The target was the bacterial 5'-nucleotidase SurE: MNILISNDDGIYAAGVRALAEALSDTEHRITVVCPDRERSATGHALTLQEPLRVDQIEGVYPSNIEAWACSGTPSDTVKLALDALLSDRPDLVLSGINRGANLGTDVLYSGTVSAAMEGVLEGVPSIAFSLTSFAHLDFSAAANFAKKMVNMIATYPLEEAILLNVNIPAIPESDICGAVVTRLGIRRYKDLFEKRIDPRGKTYYWLSGVVVEEEAEADTDIQAIRDNYVTITPLKYDLTLATAIPFMNTWTEKLTTLTGS

The starting nanobody, numbered sequentially along its chain, was: QVQLQESGGGLVQPGGSLRLSCAASGLINVDAEYSWYRQAPGKERELVATTSSSGSKTQYADSVKGRFTISRDNAKNTVSLQMNSLKPEDTAVYYCNLYYQVFARGYDYWGQGTQVTVSS

In silico complex, binder last:
């Protein structure tokens, strides 16, 4: 397969290098296109008010892997790669391996997930990989799991382009209980803002927060990570709440009657 | 904002023991991870040990497994590193690190470091 790898930690990050290295000795053709620096918490942002720049990177990745640094967000990077930079359309987009988890409602703010979602928007199956610890003592177990998933998709192709959000516990591989398919949990925070006063007496705020909920439902990614499973959460971009459409249709009839009557 | 203060460093003979402590102040996220890093002269900073929010998940660098133990006390917002069977190779400045995520944004906080010297 032709595989595009990106991330939000940047082209030099250990996680993306480990992922590329694990895939470098396979039959897959690997191209790495990442932000030139860390772009955490960008969500699905695009750069519209300034140009994007790319530079080819030498000496960091195996010689059979083409690597590029982009000046934009993770979403910019993947969009540019798919639309303008790559000569061949990839069969699979990978984002990661992220240093830190992307679980539950936090996926809405994730550059890792957003980079993978750009693949899905272009009709390409995509996977976002995250290691659930910042310490990143060893990316090898996570990279091995990612390689297994790539081989699974090569053998058992998905009928439609979906995003698989994958979180891998940062524990010894022998302690991982297995892999489970989950839904997104909910991360709730309290004391979100720390109020401060600068030397001029002007108020400003730091975004911070303390997690409110420790318990999570058994079928969520948050709980399954705590139980030492690799989590696989299939995601789509379509945020339509379809079950609400019939009720909302009663509104449009009334709104039309108010303007016509 | 989180502030970290290390203590417990010093001079010790090979085979000796030290206990490092790190006190955290400020708003502490319950899902925060504490880590110890070290940096020897002329070398890059390396991870030594990490512990999860509950303290039930711990990881160690191969060079310190079986000799070092990380522990945390959430009531006091402290993390400790018990260092046994110390070797000259363990000589470094040891840094406490706290990491957590809020809305997919990671936050790193670092202490100023404490010197550990292992020499005969």
């Amino acid at each position: 397969m032709n595989i595009l790898i990106s991330n939000d930690d940047g082209i030099y990050a250990a996680g993306v290098r480990a992922l590329a290295e694990a895939l470098s000795d396979t039959e897959h053709r690997i191209t790495v296109v990442c932000p030139d620096r860390e772009r955490s918490a960008t969500g699905h942002a695009l750069t519209l008010q300034e140009p994007l720049r790319v530079d080819q990177i030498e000496g960091v990745y195996p010689s059979n892997i083409e690597a590029w640094a982009c000046s934009g967000t993770p979403s910019d990077t993947v969009k540019l790669a798919l639309d303008a930079l790559l000569s061949d359309r990839p069969d699979l987009v990978l984002s990661g391996i992220n240093r830190g988890a992307n679980l539950g409602t936090d996926v809405l703010y994730s550059g890792t997930v957003s980079a993978a979602m750009e693949g899905v928007l272009e009709g390409v199956p995509s996977i976002a990989f995250s290691l659930t610890s910042f310490a990143h003592l060893d990316f090898s177990a996570a990279a091995n799991f990612a390689k297994k998933m790539v081989n699974m998709i090569a053998t058992y192709p998905l009928e439609e382009a979906i995003l698989l959000n994958v979180n891998i516990p940062a524990i010894p591989e022998s302690d991982i209980c297995g892999a489970v398919v989950t839904r997104l949990g909910i991360r709730r925070y309290k004391d979100l803002f720390e109020k401060r006063i600068d030397p001029r007496g002007k108020t400003y705020y730091w975004l911070s927060g303390v997690v409110v909920e420790e318990e999570a439902e058994a079928d969520t990614d948050i709980q399954a990570i705590r139980d030492n499973y690799v989590t696989i959460t299939p995601l789509k971009y379509d945020l339509t709440l379809a079950t609400a459409i019939p009720f909302m249709n009663t509104w449009t009839e009334k709104l039309t009657t108010l303007t016509g009557s | 904002q989180v502030q970290l203060q290390e203590s417990g460093g010093g001079l010790v003979q090979p085979g000796g023991s030290l206990r490092l402590s790190c006190a955290a102040s400020g708003l502490i996220n319950v899902d925060a991870e504490y880590s110890w890093y070290r940096q020897a002269p002329g070398k890059e900073r390396e991870l030594v040990a990490t512990t999860s929010s509950s303290g039930s998940k711990t990881q160690y660098a191969d060079s310190v497994k079986g000799r070092f133990t990380i522990s945390r006390d959430n009531a006091k917002n402290t993390v400790s590193l018990q260092m046994n069977s110390l070797k000259p190779e363990d000589t470094a400045v040891y840094y406490c690190n706290l990491y957590y995520q809020v809305f997919a944004r990671g936050y790193d906080y670092w202490g100023q470091g404490t010197q550990v010297t292992v020499s005969s």

All structures and binding effects here were computed, and only experiments could confirm them.

The first round changed the binder's CDR3, with F to G at position 103 and Y to F at position 107. F103 had rested against target Y109, Y189, L192 and L207, while Y107 had no lasting contact. The design ranked worse than the starting baseline. It could not be placed reliably on the target, but losing the ring from that hydrophobic patch was a plausible cause.

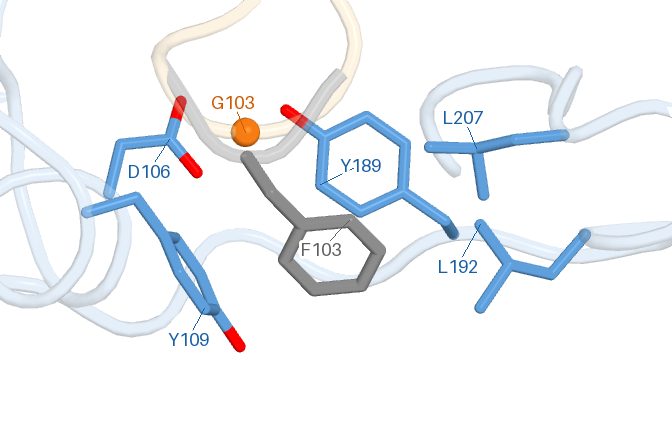
F to G at position 103 beside target Y109, Y189, L192 and L207, with the old side chain gray, the new one orange and the target blue. In every panel, a dashed line is a polar contact in that particular model; the text goes by what most predictions agree on, which may be fewer bonds.

Round two paired Y to Q at position 99 with F to Y at position 103. Binder Y99 had leaned on target F134, so both mutations altered aromatic contacts. Predicted affinity fell. No dependable structure emerged to show which was responsible.

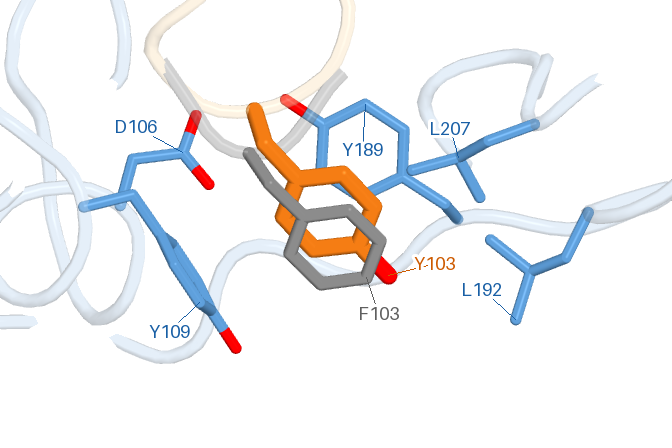
F to Y at position 103, near target Y109 and Y189.

Next came Y to I at position 99, Q to Y at 101, F to K at 103 and A to N at 104. Besides the two aromatic contacts, this involved binder Q101, which had hydrogen-bonded to the backbone of target A101, and binder A104, which had sat against target Y109 and S110. The set was predicted to diminish binding. Its binding geometry was uncertain, leaving the cause open.

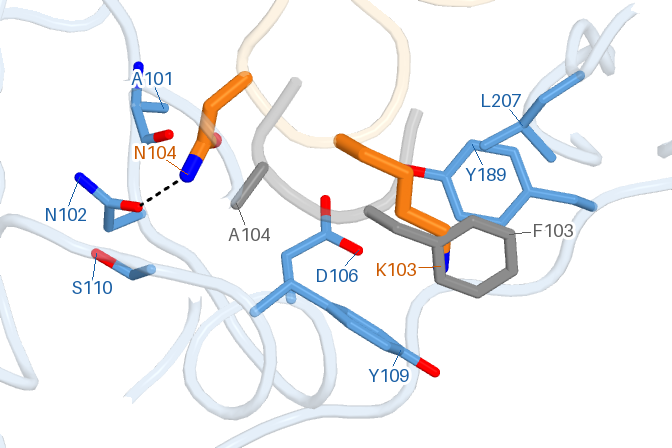
A to N at position 104 and F to K at 103, with target Y109, S110 and Y189.

Round four put charges in place of the rings facing target F134 and the Y109 patch, through Y to D at position 99 and F to R at position 103. It ranked worse, and gave no trustworthy complex from which to judge either charge.

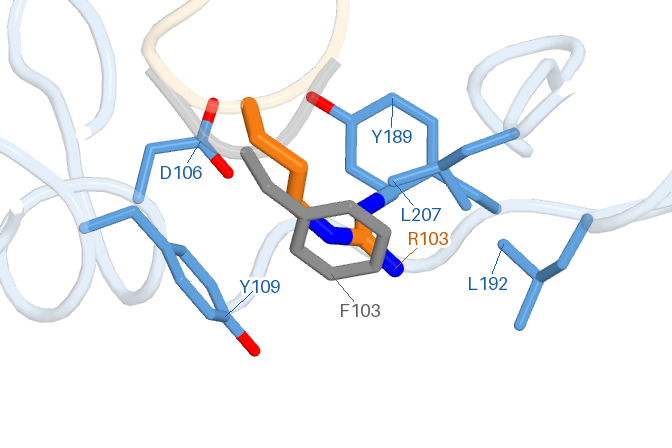
F to R at position 103, with target D106, Y109 and Y189.

Round five combined F to I at position 103, on the same patch, with Y to W at the unengaged position 107. Predicted affinity fell, again without a reliable structure. Keeping position 103 hydrophobic was evidently insufficient in this pairing, and the starting design remained the baseline.

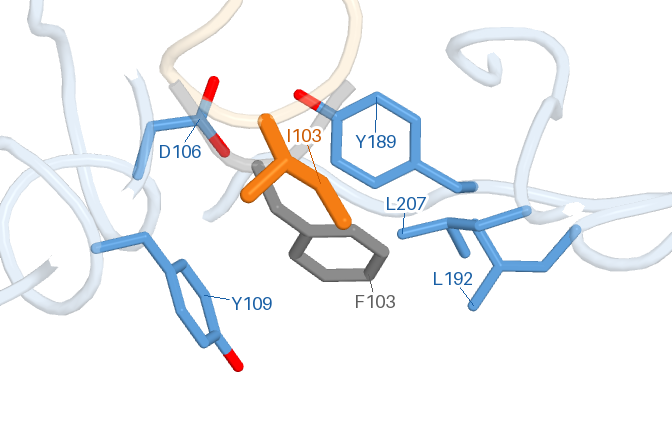
F to I at position 103, among target Y109, L192 and L207.

Round six spanned all three CDRs: V to P at position 30, G to T at 55, F to R at 103 and G to R at 106. V30 had touched target V211 and F103 its hydrophobic patch, while neither glycine had a steady partner. Predicted affinity rose, and all four mutations entered the baseline.

Binder R103 still lay against target Y109 and Y189, adding a backbone hydrogen bond to Y189 and a salt bridge to D191. Binder R106 formed salt bridges with target D9 and E38 and hydrogen bonds to N98 and the R99 backbone. P30 met target V210 and E213, and T55 grazed target I225. Arginine's long stem and charged tip probably suited these aromatic and acidic surroundings, though no mutation was isolated. Since R103 had also appeared in round four, its companions evidently mattered.

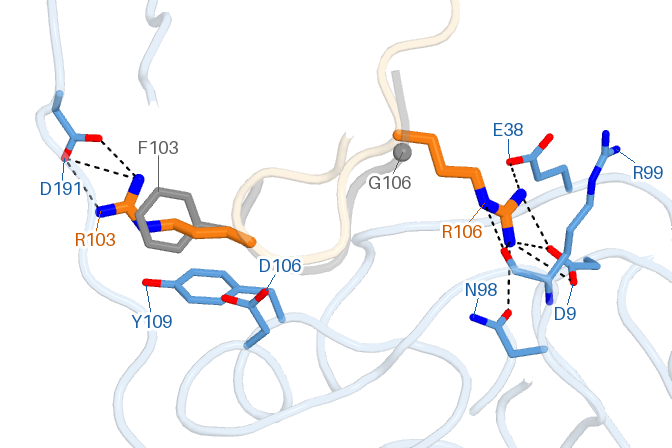
F to R at position 103 and G to R at 106, with target D9, E38, Y109 and D191.

Round seven tried P to Y at position 30 and R to N at 106, replacing the proline on target V210 and E213 and the arginine bridging to D9 and E38. The result ranked worse. Y30 touched only target E213, while N106 hydrogen-bonded to target E38 and contacted S40. A short, neutral amide probably could not make up for the lost salt bridges.

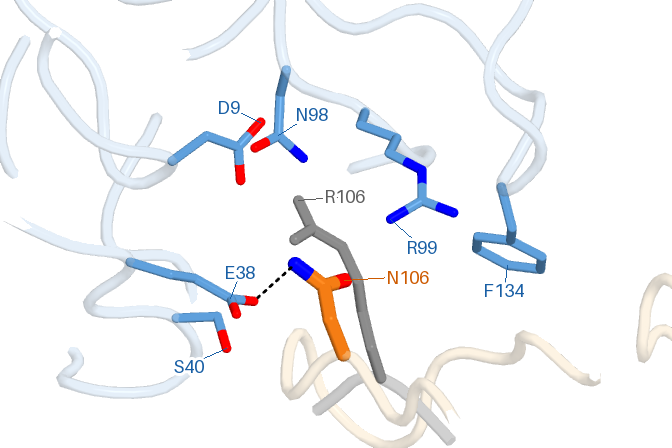
R to N at position 106, near target D9, E38 and S40.

In round eight, L to Y at position 27 accompanied R to L at 103. L27 had rested on target V210, and R103 had paired with target D191. Predicted affinity fell. Y27 moved to target E194 and S208, and L103 covered the original hydrophobic patch but offered D191 no charge. Binder D31 also lost its salt bridge to target R187, so reduced charge pairing was a likely contributor.

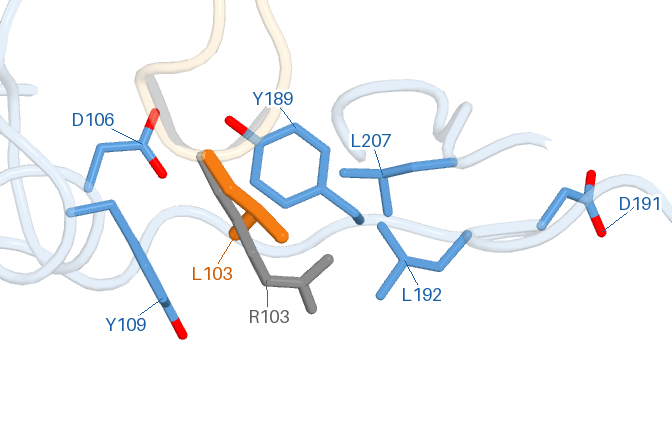
R to L at position 103, with target Y189, D191 and L192.

Round nine brought P to Y at position 30 together with T to W at 50. The proline had contacted target V210 and E213, and the threonine had just brushed A135. This pair was predicted to diminish binding. Y30 spread across target V211 to E213 and hydrogen-bonded to R226, while W50 lay on target A135. Elsewhere, binder L47, Q59 and A104 lost contacts with target A135, A170 and S110, respectively. The bulkier rings may have shifted the fit, but the contacts gave no clear explanation.

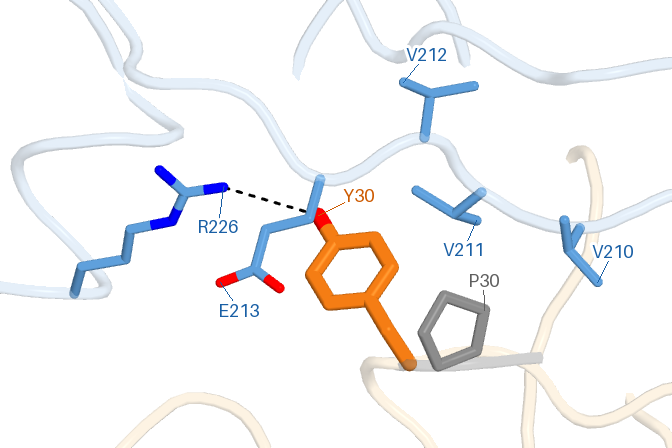
P to Y at position 30, alongside target V211, E213 and R226.

Round ten altered CDR2, with S to L at position 54 and K to Y at 57. S54 had skimmed target I225 and R226, and K57 had lain against target I171. The design ranked better and became the baseline. Y57 covered target I171 and P172 and hydrogen-bonded to D175, while L54 added light contacts with target A101, L103 and T132. Broader nonpolar contact probably helped, though either mutation could have been responsible.

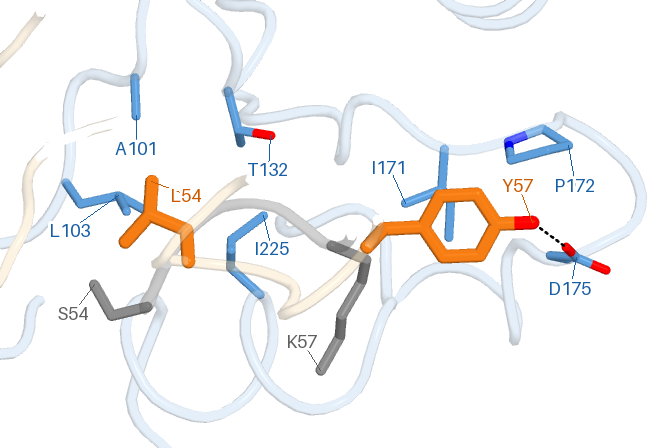
K to Y at position 57 and S to L at 54, with target L103, T132, I171, P172 and D175.

Round eleven made E to D at position 33, L to I at 54, R to Q at 103 and R to Y at 106. E33 had hydrogen-bonded to target S133 and the backbone of F134 and A135, L54 had made glancing contacts, and both arginines had held salt bridges. Predicted affinity fell sharply. The shorter D33 kept only the bond to target S133, and I54 remained peripheral. Q103 and Y106 still touched the target but formed no salt bridges. Losing charge pairs and backbone bonds together probably explained the size of the drop.

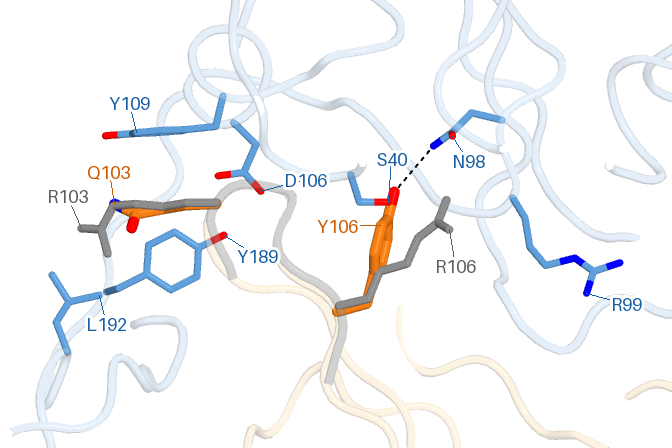
R to Y at position 106 and R to Q at 103, with target S40, N98, Y109 and Y189.

Round twelve introduced S to N at position 52 and Y to Q at 99. S52 had lacked a steady contact, whereas Y99 had rested on target F134. The mutations were predicted to boost binding, and both were carried forward. N52 hydrogen-bonded to the backbone of target T132, and binder Q99 stayed against F134 while bonding to target R99. These bonds plausibly outweighed binder R106 losing its bond to target N98 and approaching the like-charged R99. Glutamine at position 99 had been part of a poorer design in round two, so its value may have depended on context.

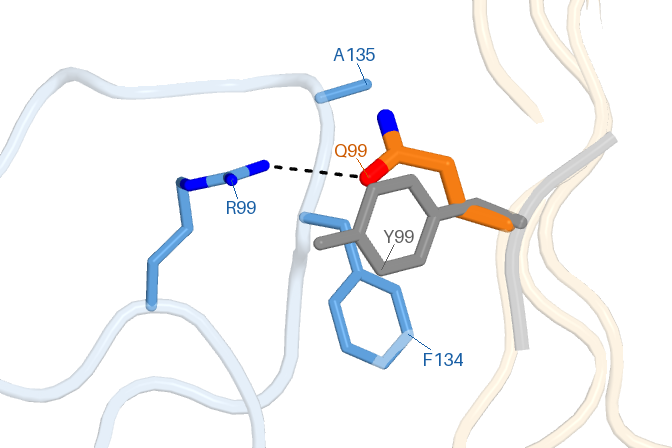
Y to Q at binder position 99, beside target R99, F134 and A135.

Round thirteen tested I to V at position 28, which had only grazed target V210, and S to G at 56, which had no stable partner. Predicted affinity was essentially unchanged, and the baseline stood. V28 still brushed V210 and G56 remained unengaged, suggesting that trimming these side chains mattered little.

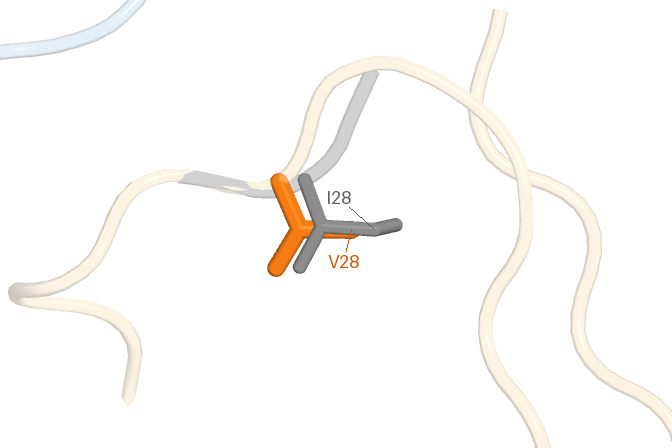
I to V at position 28, with no target residue near enough to be drawn.

Round fourteen combined L to P at position 27, I to L at 28, L to Q at 54 and A to R at 104. L27 had covered target G209 and V210, with I28 at their edge. L54 had settled against target L103, T132 and I225, and A104 against target Y109 and S110. The design ranked far worse. P27 and L28 only skimmed V210, Q54 lost steady contact, and binder Q99 lost its bond to target R99. R104 gained a salt bridge to target D8 and hydrogen bonds to N102 and the A101 backbone. Lost hydrophobic packing, or the cost of fitting arginine into an alanine's space, may have outweighed those additions.

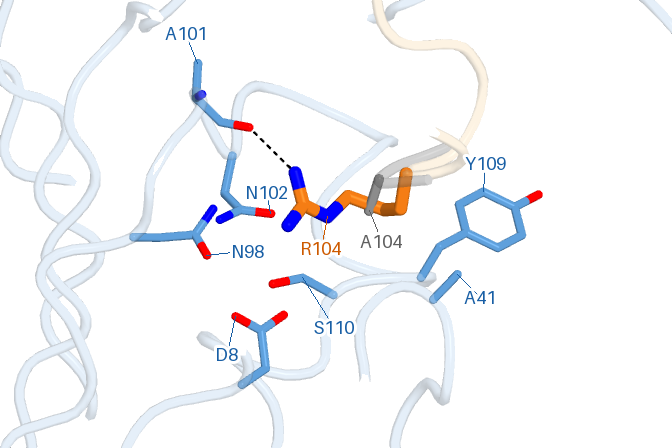
A to R at position 104, with target D8, N102, Y109 and S110.

The best design was the one from round twelve, which ranked far better than the start: QVQLQESGGGLVQPGGSLRLSCAASGLINPDAEYSWYRQAPGKERELVATTNSLTSYTQYADSVKGRFTISRDNAKNTVSLQMNSLKPEDTAVYYCNLQYQVRARRYDYWGQGTQVTVSS

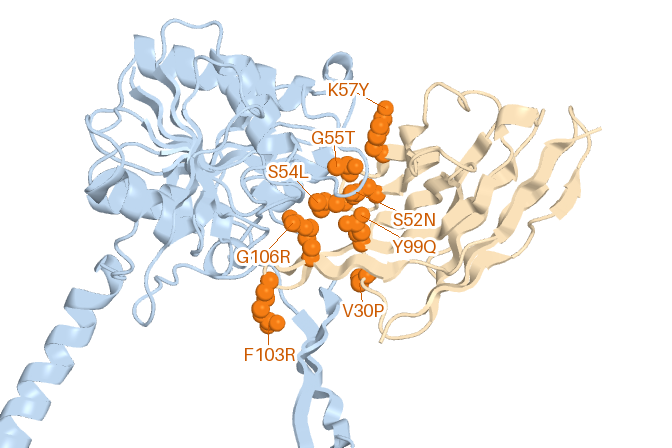
The whole final complex, with the target pale blue, the binder pale orange and side chains that differ from the start as orange spheres.

Overall, the predictions favored a CDR3 that met SurE's acidic residues with long, positive side chains: arginine at 103, lying on target Y109 and Y189 while reaching D191, and arginine at 106, pairing with target D9 and E38. Around these, they favored polar groups with enough reach, namely glutamate at 33 for the target's S133 to A135 loop, aspartate at 31 for target R187, asparagine at 52 for the target T132 backbone and glutamine at 99 for target R99. Nonpolar packing came from leucines at 27 and 54, proline at 30, tyrosine at 57 and a small alanine at 104.

They disfavored designs that neutralized either arginine, shortened binder E33, gave up the leucine contacts or put bulky residues at 30, 50 or 104, even when new contacts appeared. Because every round changed several residues, these preferences were inferred from combinations.